Antibody Fv replacements against ribosomal protein bL12

Target, large ribosomal subunit protein bL12 from Caulobacter vibrioides: MSKLEKLVEELSTLSVLEAAELSKLLEEKWGVSAAAPVAVAAAGGAAAAPAEAAEEQTEFTVVLVDGGDKKINVIKEVRGVRPDLGLKEAKDLVEGAPQNVVENVSKQQAEEISKKLTEAGAKIQIK

Starting Fv: VH: QVQLQESGPGLVKPSQTLSLTCSFSGFSLSSSDFAAGWIRQPSGKGLEWLAHIYGLDRIVYNPSLKSRLTISKDTSKNQVSLKITSVTAADTAVYFCAHVNITIQAFDYWGQGTLVTVSS VL: DIQMTQSTSSLSASVGDRVTITCRASQSIDDELNWYQQKPGKAVKLLIYYASTLQSGVPSRFSGSGSGTDYTLTISSLQQEDFATYFCQQNYERPLTFGQGTKLEIK

HC and LC mark the binder's heavy and light chains, each numbered sequentially rather than by an antibody scheme. All structures and binding outcomes here were computed, and none was measured experimentally.

The site centered on the target loop from Arg82 to Gly86, flanked by helical residues Arg79, Leu87, Lys88, Glu89 and Lys91. In the starting model, the HC sat against target Pro83 and Asp84 and also touched the region from Leu17 to Leu25, while the LC covered the flanking helical residues.

The first candidate, LC E93Q, scored level with the starting design. Either side chain in this CDR-L3 position rested against target Lys88, suggesting that the negative charge contributed little.

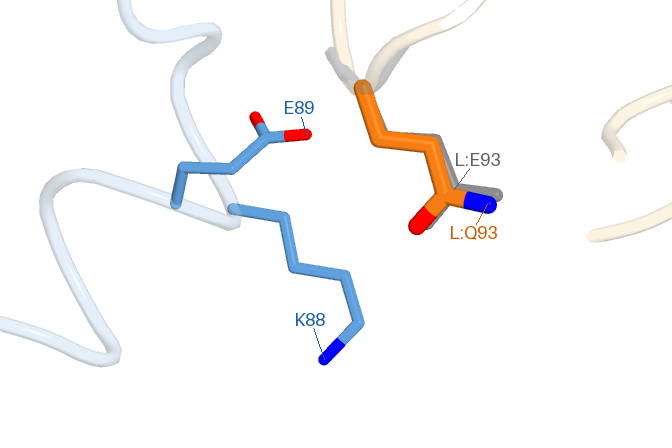
LC E93Q is shown with the old side chain gray, the new one orange, and target Lys88 and Glu89 blue. Throughout, dashed lines are the polar contacts of just the one model drawn; the text counts only contacts that most of the models share.

HC S32I with LC N91Y scored far below the start. HC Ser32 had touched target Leu17, and LC Asn91 had grazed target Arg79, Gly86 and Leu87. The new complex could not be placed reliably, so neither replacement could be singled out.

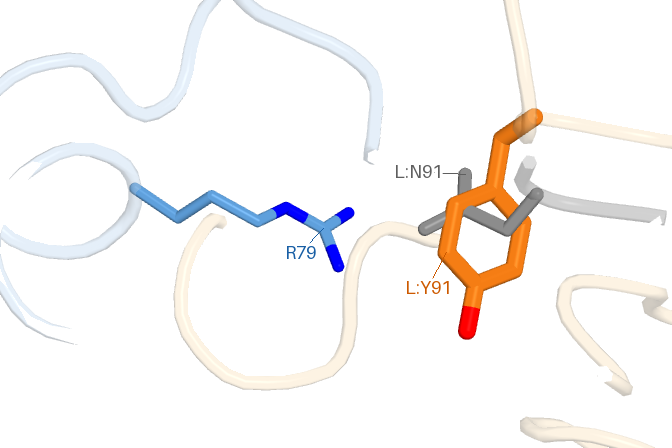
LC N91Y is shown near target Arg79.

Predicted affinity decreased with HC L56G and LC R94Y. Glycine gave up the CDR-H2 leucine's hydrophobic contact with target Leu17 and Ala20. LC Tyr94 preserved the hydrogen bonds to target Asp84 and Glu89, making the lost leucine the likelier cause, though it was not tested alone.

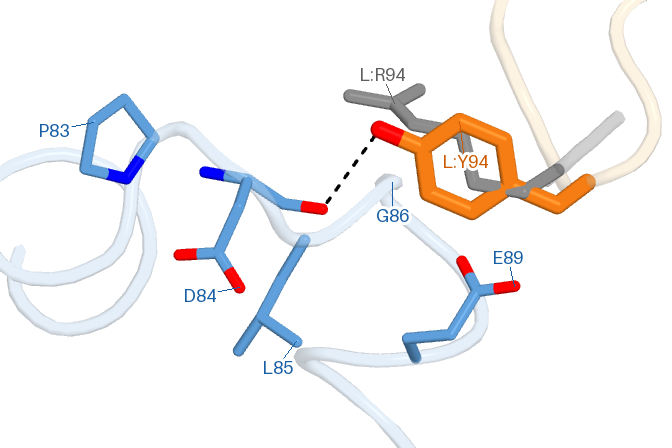
LC R94Y is shown beside target Pro83 through Gly86 and Glu89.

HC Y54F/Q105R with LC D30E was expected to enhance affinity and became the running best. HC Phe54 lost the tyrosine's hydrogen bond to the target Pro83 backbone but still lay against Pro83 and Asp84. In CDR-H3, HC Arg105 traded glutamine's bond to that backbone for packing against target Arg79, despite their like charges. LC Glu30 kept the contact with target Leu87 and the salt bridge to Lys91, while LC Arg94 gained a salt bridge to target Glu89. The benefit could not be divided among the three replacements.

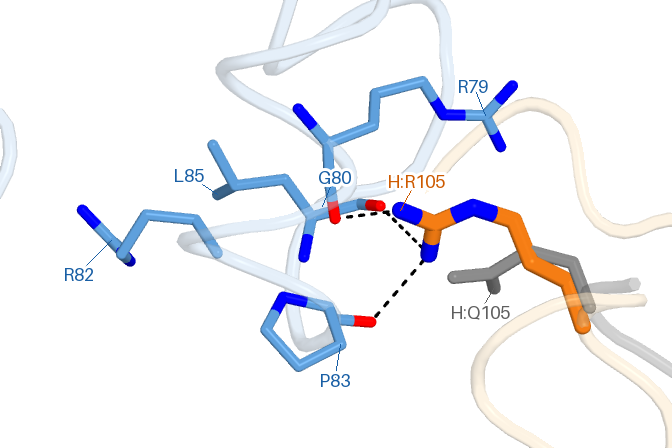
HC Q105R is shown with target Arg79, Arg82, Pro83 and Leu85.

HC F54L with LC Y92E was predicted to be very harmful, and it yielded no trustworthy pose. HC Phe54 had covered target Pro83 and Asp84. LC Tyr92 had lain over target Leu87 and Lys88 and bonded to them backbone to backbone. Losing one or both broad aromatic surfaces may have unseated the Fv.

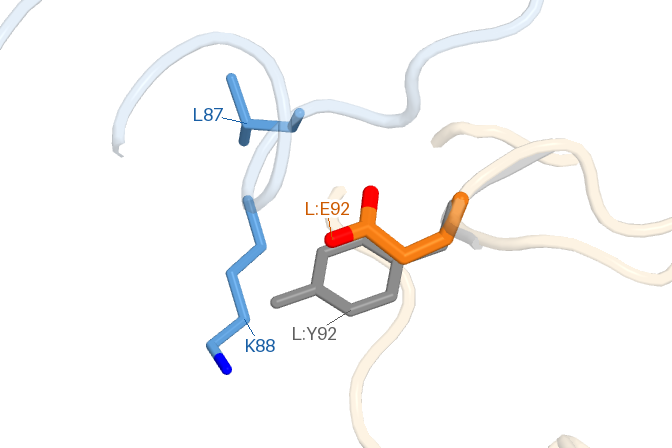
LC Y92E is shown near target Leu87 and Lys88, with the old binder overlaid on the new pose.

HC L56S/R58E/R105Y scored far below the running best. HC Glu58 formed a salt bridge with target Arg82 but faced the like charge of Asp84, which the arginine had paired with. Reversing the charge thus seemed only to move the repulsion. HC Tyr105 still lay against target Arg79, and HC Ser56 lost a marginal contact with target Gln109. The pose also shifted, further obscuring the cause.

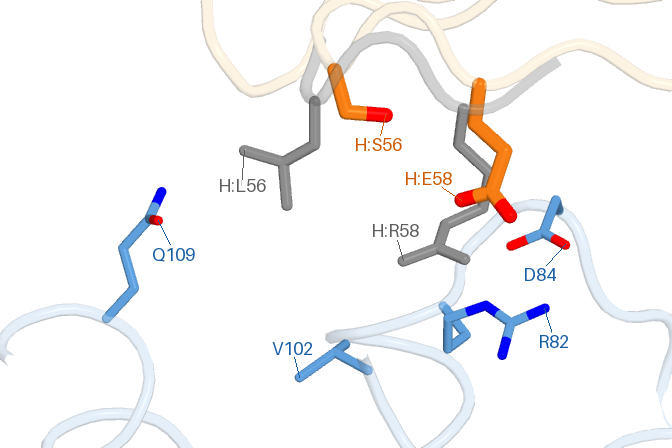
HC L56S/R58E is shown with target Arg82, Asp84, Val102 and Gln109.

LC Q55Y left predicted affinity about the same and was not kept. Neither residue at this CDR-L2 position held a target contact. The pose moved, bringing HC Ser19 and Leu20 against the target around Ala34, without evident benefit.

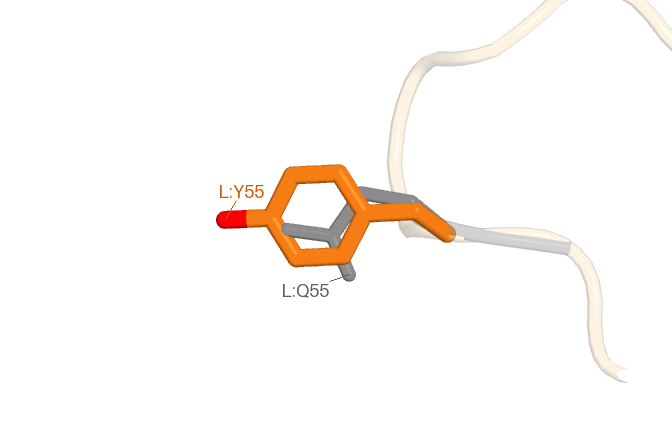
LC Q55Y is shown with the old binder overlaid on the new pose.

HC I59K with LC N91H scored slightly above the running best, and both were carried forward. HC position 59 had no stable target contact before or after, and LC His91 only brushed target Arg79, Gly86 and Leu87, as asparagine had. The contacts did not explain the small gain.

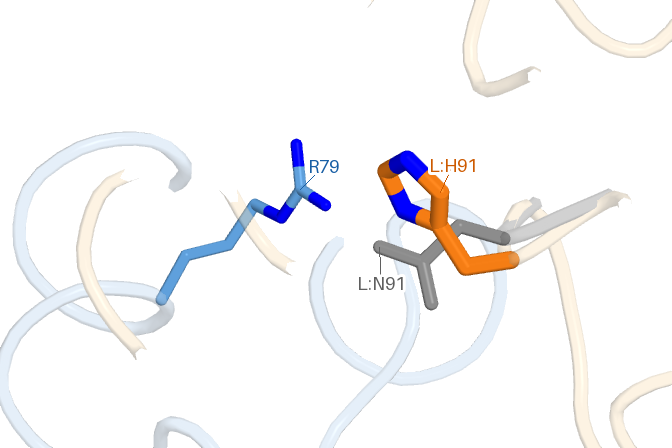
LC N91H is shown near target Arg79, with the old binder overlaid on the new pose.

LC D31G was predicted to be harmless but brought no gain and was dropped. Unlike its CDR-L1 neighbors on either side, this position did not consistently engage the target with either residue.

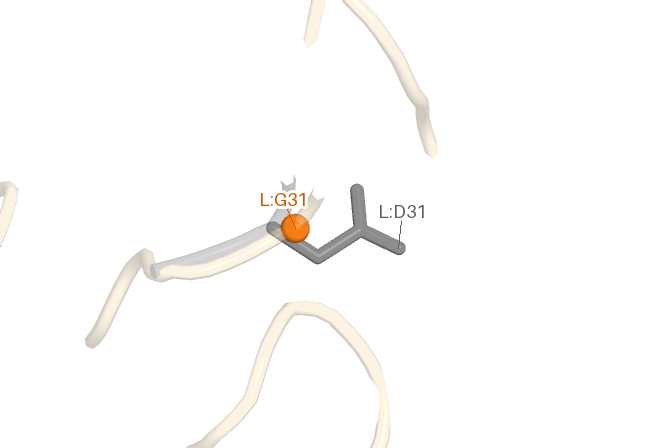
LC D31G is shown in close-up.

LC E30V/E93H was expected to reduce affinity. LC Val30 still touched target Leu87 but could not form the salt bridge to Lys91. LC His93 stayed against target Lys88 and added packing and a hydrogen bond with Glu89. The lost charge pair plausibly outweighed those additions.

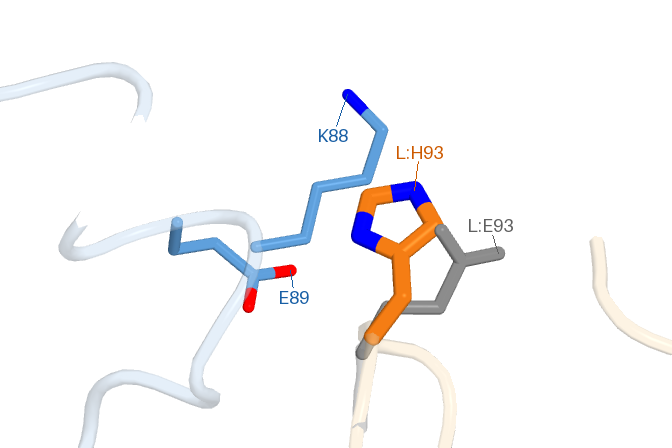
LC E93H is shown beside target Lys88 and Glu89.

With HC F54H and LC E32Q, predicted affinity decreased. The more polar HC His54 kept contact with target Asp84 but lost Pro83. LC Gln32 turned the salt bridge with target Arg79 into a hydrogen bond, and LC Arg94 lost its bond to the target Asp84 backbone. Any of these losses could have contributed.

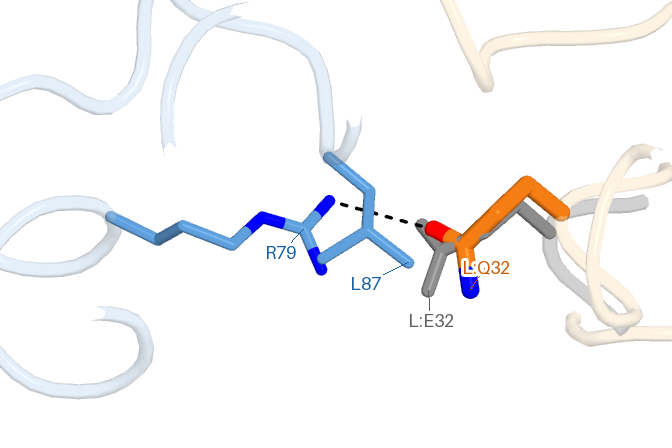
LC E32Q is shown with target Arg79 and Leu87.

HC I102D with LC E30Q/Y92S scored far below the running best. The replacements removed a hydrophobic partner for target Pro83, the charge paired with Lys91, and the ring over Leu87 and Lys88. Together that may have stripped away too much support, but the resulting pose was too uncertain to interpret.

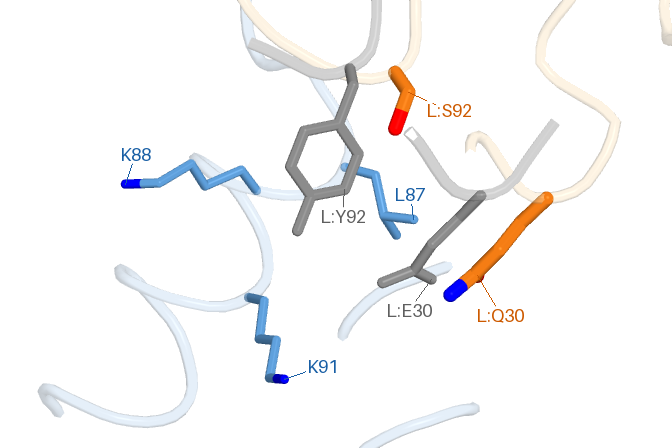
LC E30Q/Y92S is shown with target Leu87, Lys88 and Lys91.

LC R94N slightly increased predicted affinity and became the running best. Asparagine gave up the salt bridges to target Asp84 and Glu89, yet kept the hydrogen bond to the Asp84 backbone and the one from its own backbone to Glu89. HC Arg58 also stopped packing against target Asp84. The salt bridges were apparently dispensable, although these changes did not reveal why asparagine did better.

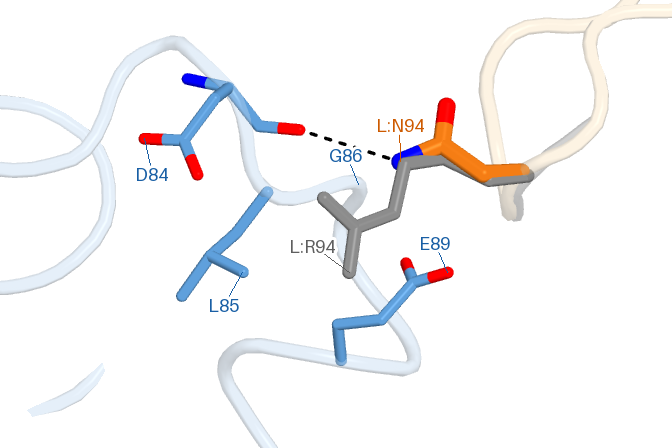
LC R94N is shown beside target Asp84, Leu85, Gly86 and Glu89.

HC I102T/R105H with LC N94Y was predicted to be harmful. In the running best, HC Arg105 by now hydrogen-bonded to the backbone of target Arg79, Pro83 and Leu85, whereas the shorter histidine only rested against Arg79. HC Thr102 still touched target Pro83. LC Tyr94 packed against target Asp84 and Leu85 but lost the bond to the Asp84 backbone. New contacts from HC Leu56 and Arg58 did not compensate, and the missing arginine bonds were a plausible cause.

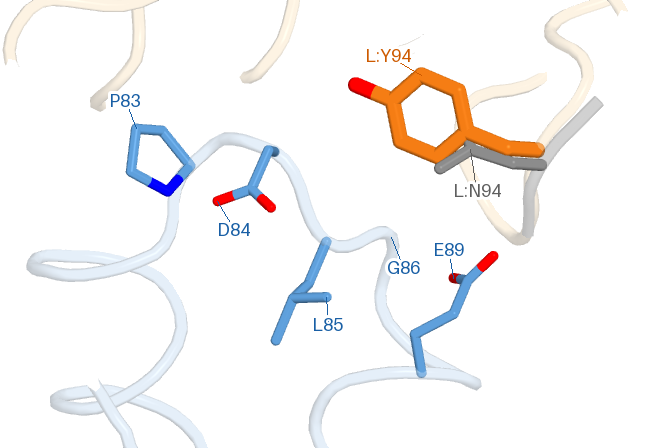
LC N94Y is shown with target Pro83 through Gly86 and Glu89.

HC F107M with LC N94Y scored level with the running best, which stayed in place. HC position 107 made no lasting target contact either way. Here LC Tyr94 retained the hydrogen bonds to target Asp84 and Glu89 while lying against Asp84 and Leu85.

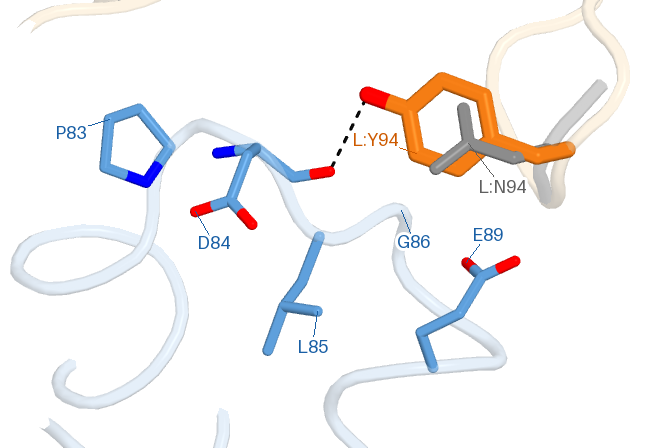
LC N94Y is shown near target Pro83, Asp84, Leu85 and Glu89.

LC N94Y alone left predicted affinity essentially unchanged and was not adopted. It kept asparagine's hydrogen bonds, and extra packing against target Asp84, Leu85 and Glu89 brought no gain. This pointed to HC I102T/R105H as the likely source of the earlier decrease.

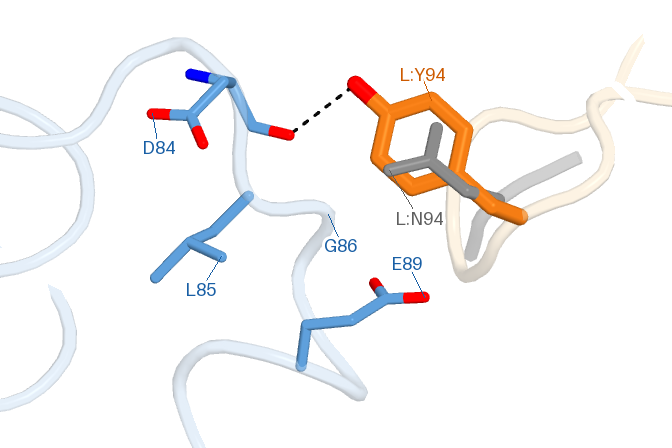
LC N94Y is shown beside target Asp84, Leu85, Gly86 and Glu89.

LC E93S was predicted to be harmless, without displacing the running best. Serine stayed against target Lys88 and added a hydrogen bond to Glu89, again suggesting that this position did not need an acid.

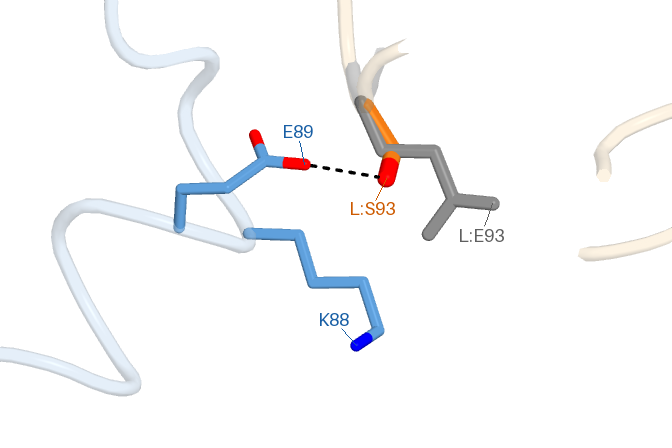
LC E93S is shown with target Lys88 and Glu89.

The best design overall carried HC Y54F/I59K/Q105R and LC D30E/N91H/R94N. It scored far above the start, with a confidently predicted interface.

Final Fv: VH: QVQLQESGPGLVKPSQTLSLTCSFSGFSLSSSDFAAGWIRQPSGKGLEWLAHIFGLDRKVYNPSLKSRLTISKDTSKNQVSLKITSVTAADTAVYFCAHVNITIRAFDYWGQGTLVTVSS VL: DIQMTQSTSSLSASVGDRVTITCRASQSIEDELNWYQQKPGKAVKLLIYYASTLQSGVPSRFSGSGSGTDYTLTISSLQQEDFATYFCQQHYENPLTFGQGTKLEIK

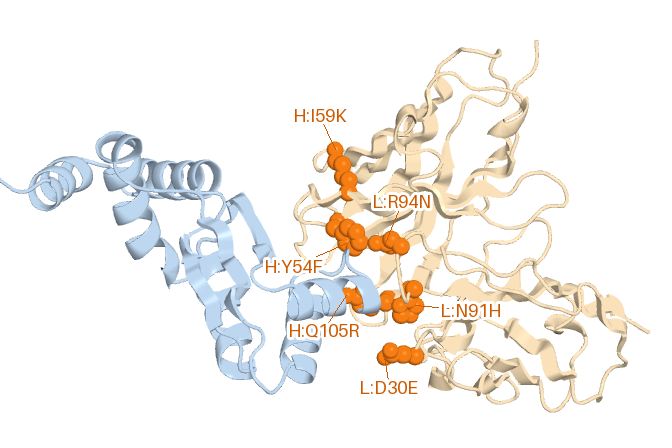
The whole final complex is shown with the target pale blue, the binder pale orange, and side chains that differ from the start as orange spheres.

Taken together, the predictions favored a binder that covered target Pro83 with nonpolar side chains and hydrogen-bonded to the surrounding backbone. HC Phe54 and Ile102 supplied the cover, while HC Arg105 offered a long hydrogen-bond donor despite the nearby target Arg79. On the LC, they favored acids at positions 30 and 32, opposite target Lys91 and Arg79 respectively, and Tyr92 over target Leu87 and Lys88. Most of these preferences were inferred from combined replacements.

LC position 93 tolerated glutamine and serine. At LC position 94, asparagine or tyrosine served about equally when the backbone hydrogen bonds survived. The predictions disfavored combinations that neutralized the LC acids at 30 or 32, removed the rings at HC 54 or LC 92, made the partners of target Pro83 more polar, or replaced HC Arg105. Extra contacts alone were no reliable sign of higher predicted affinity.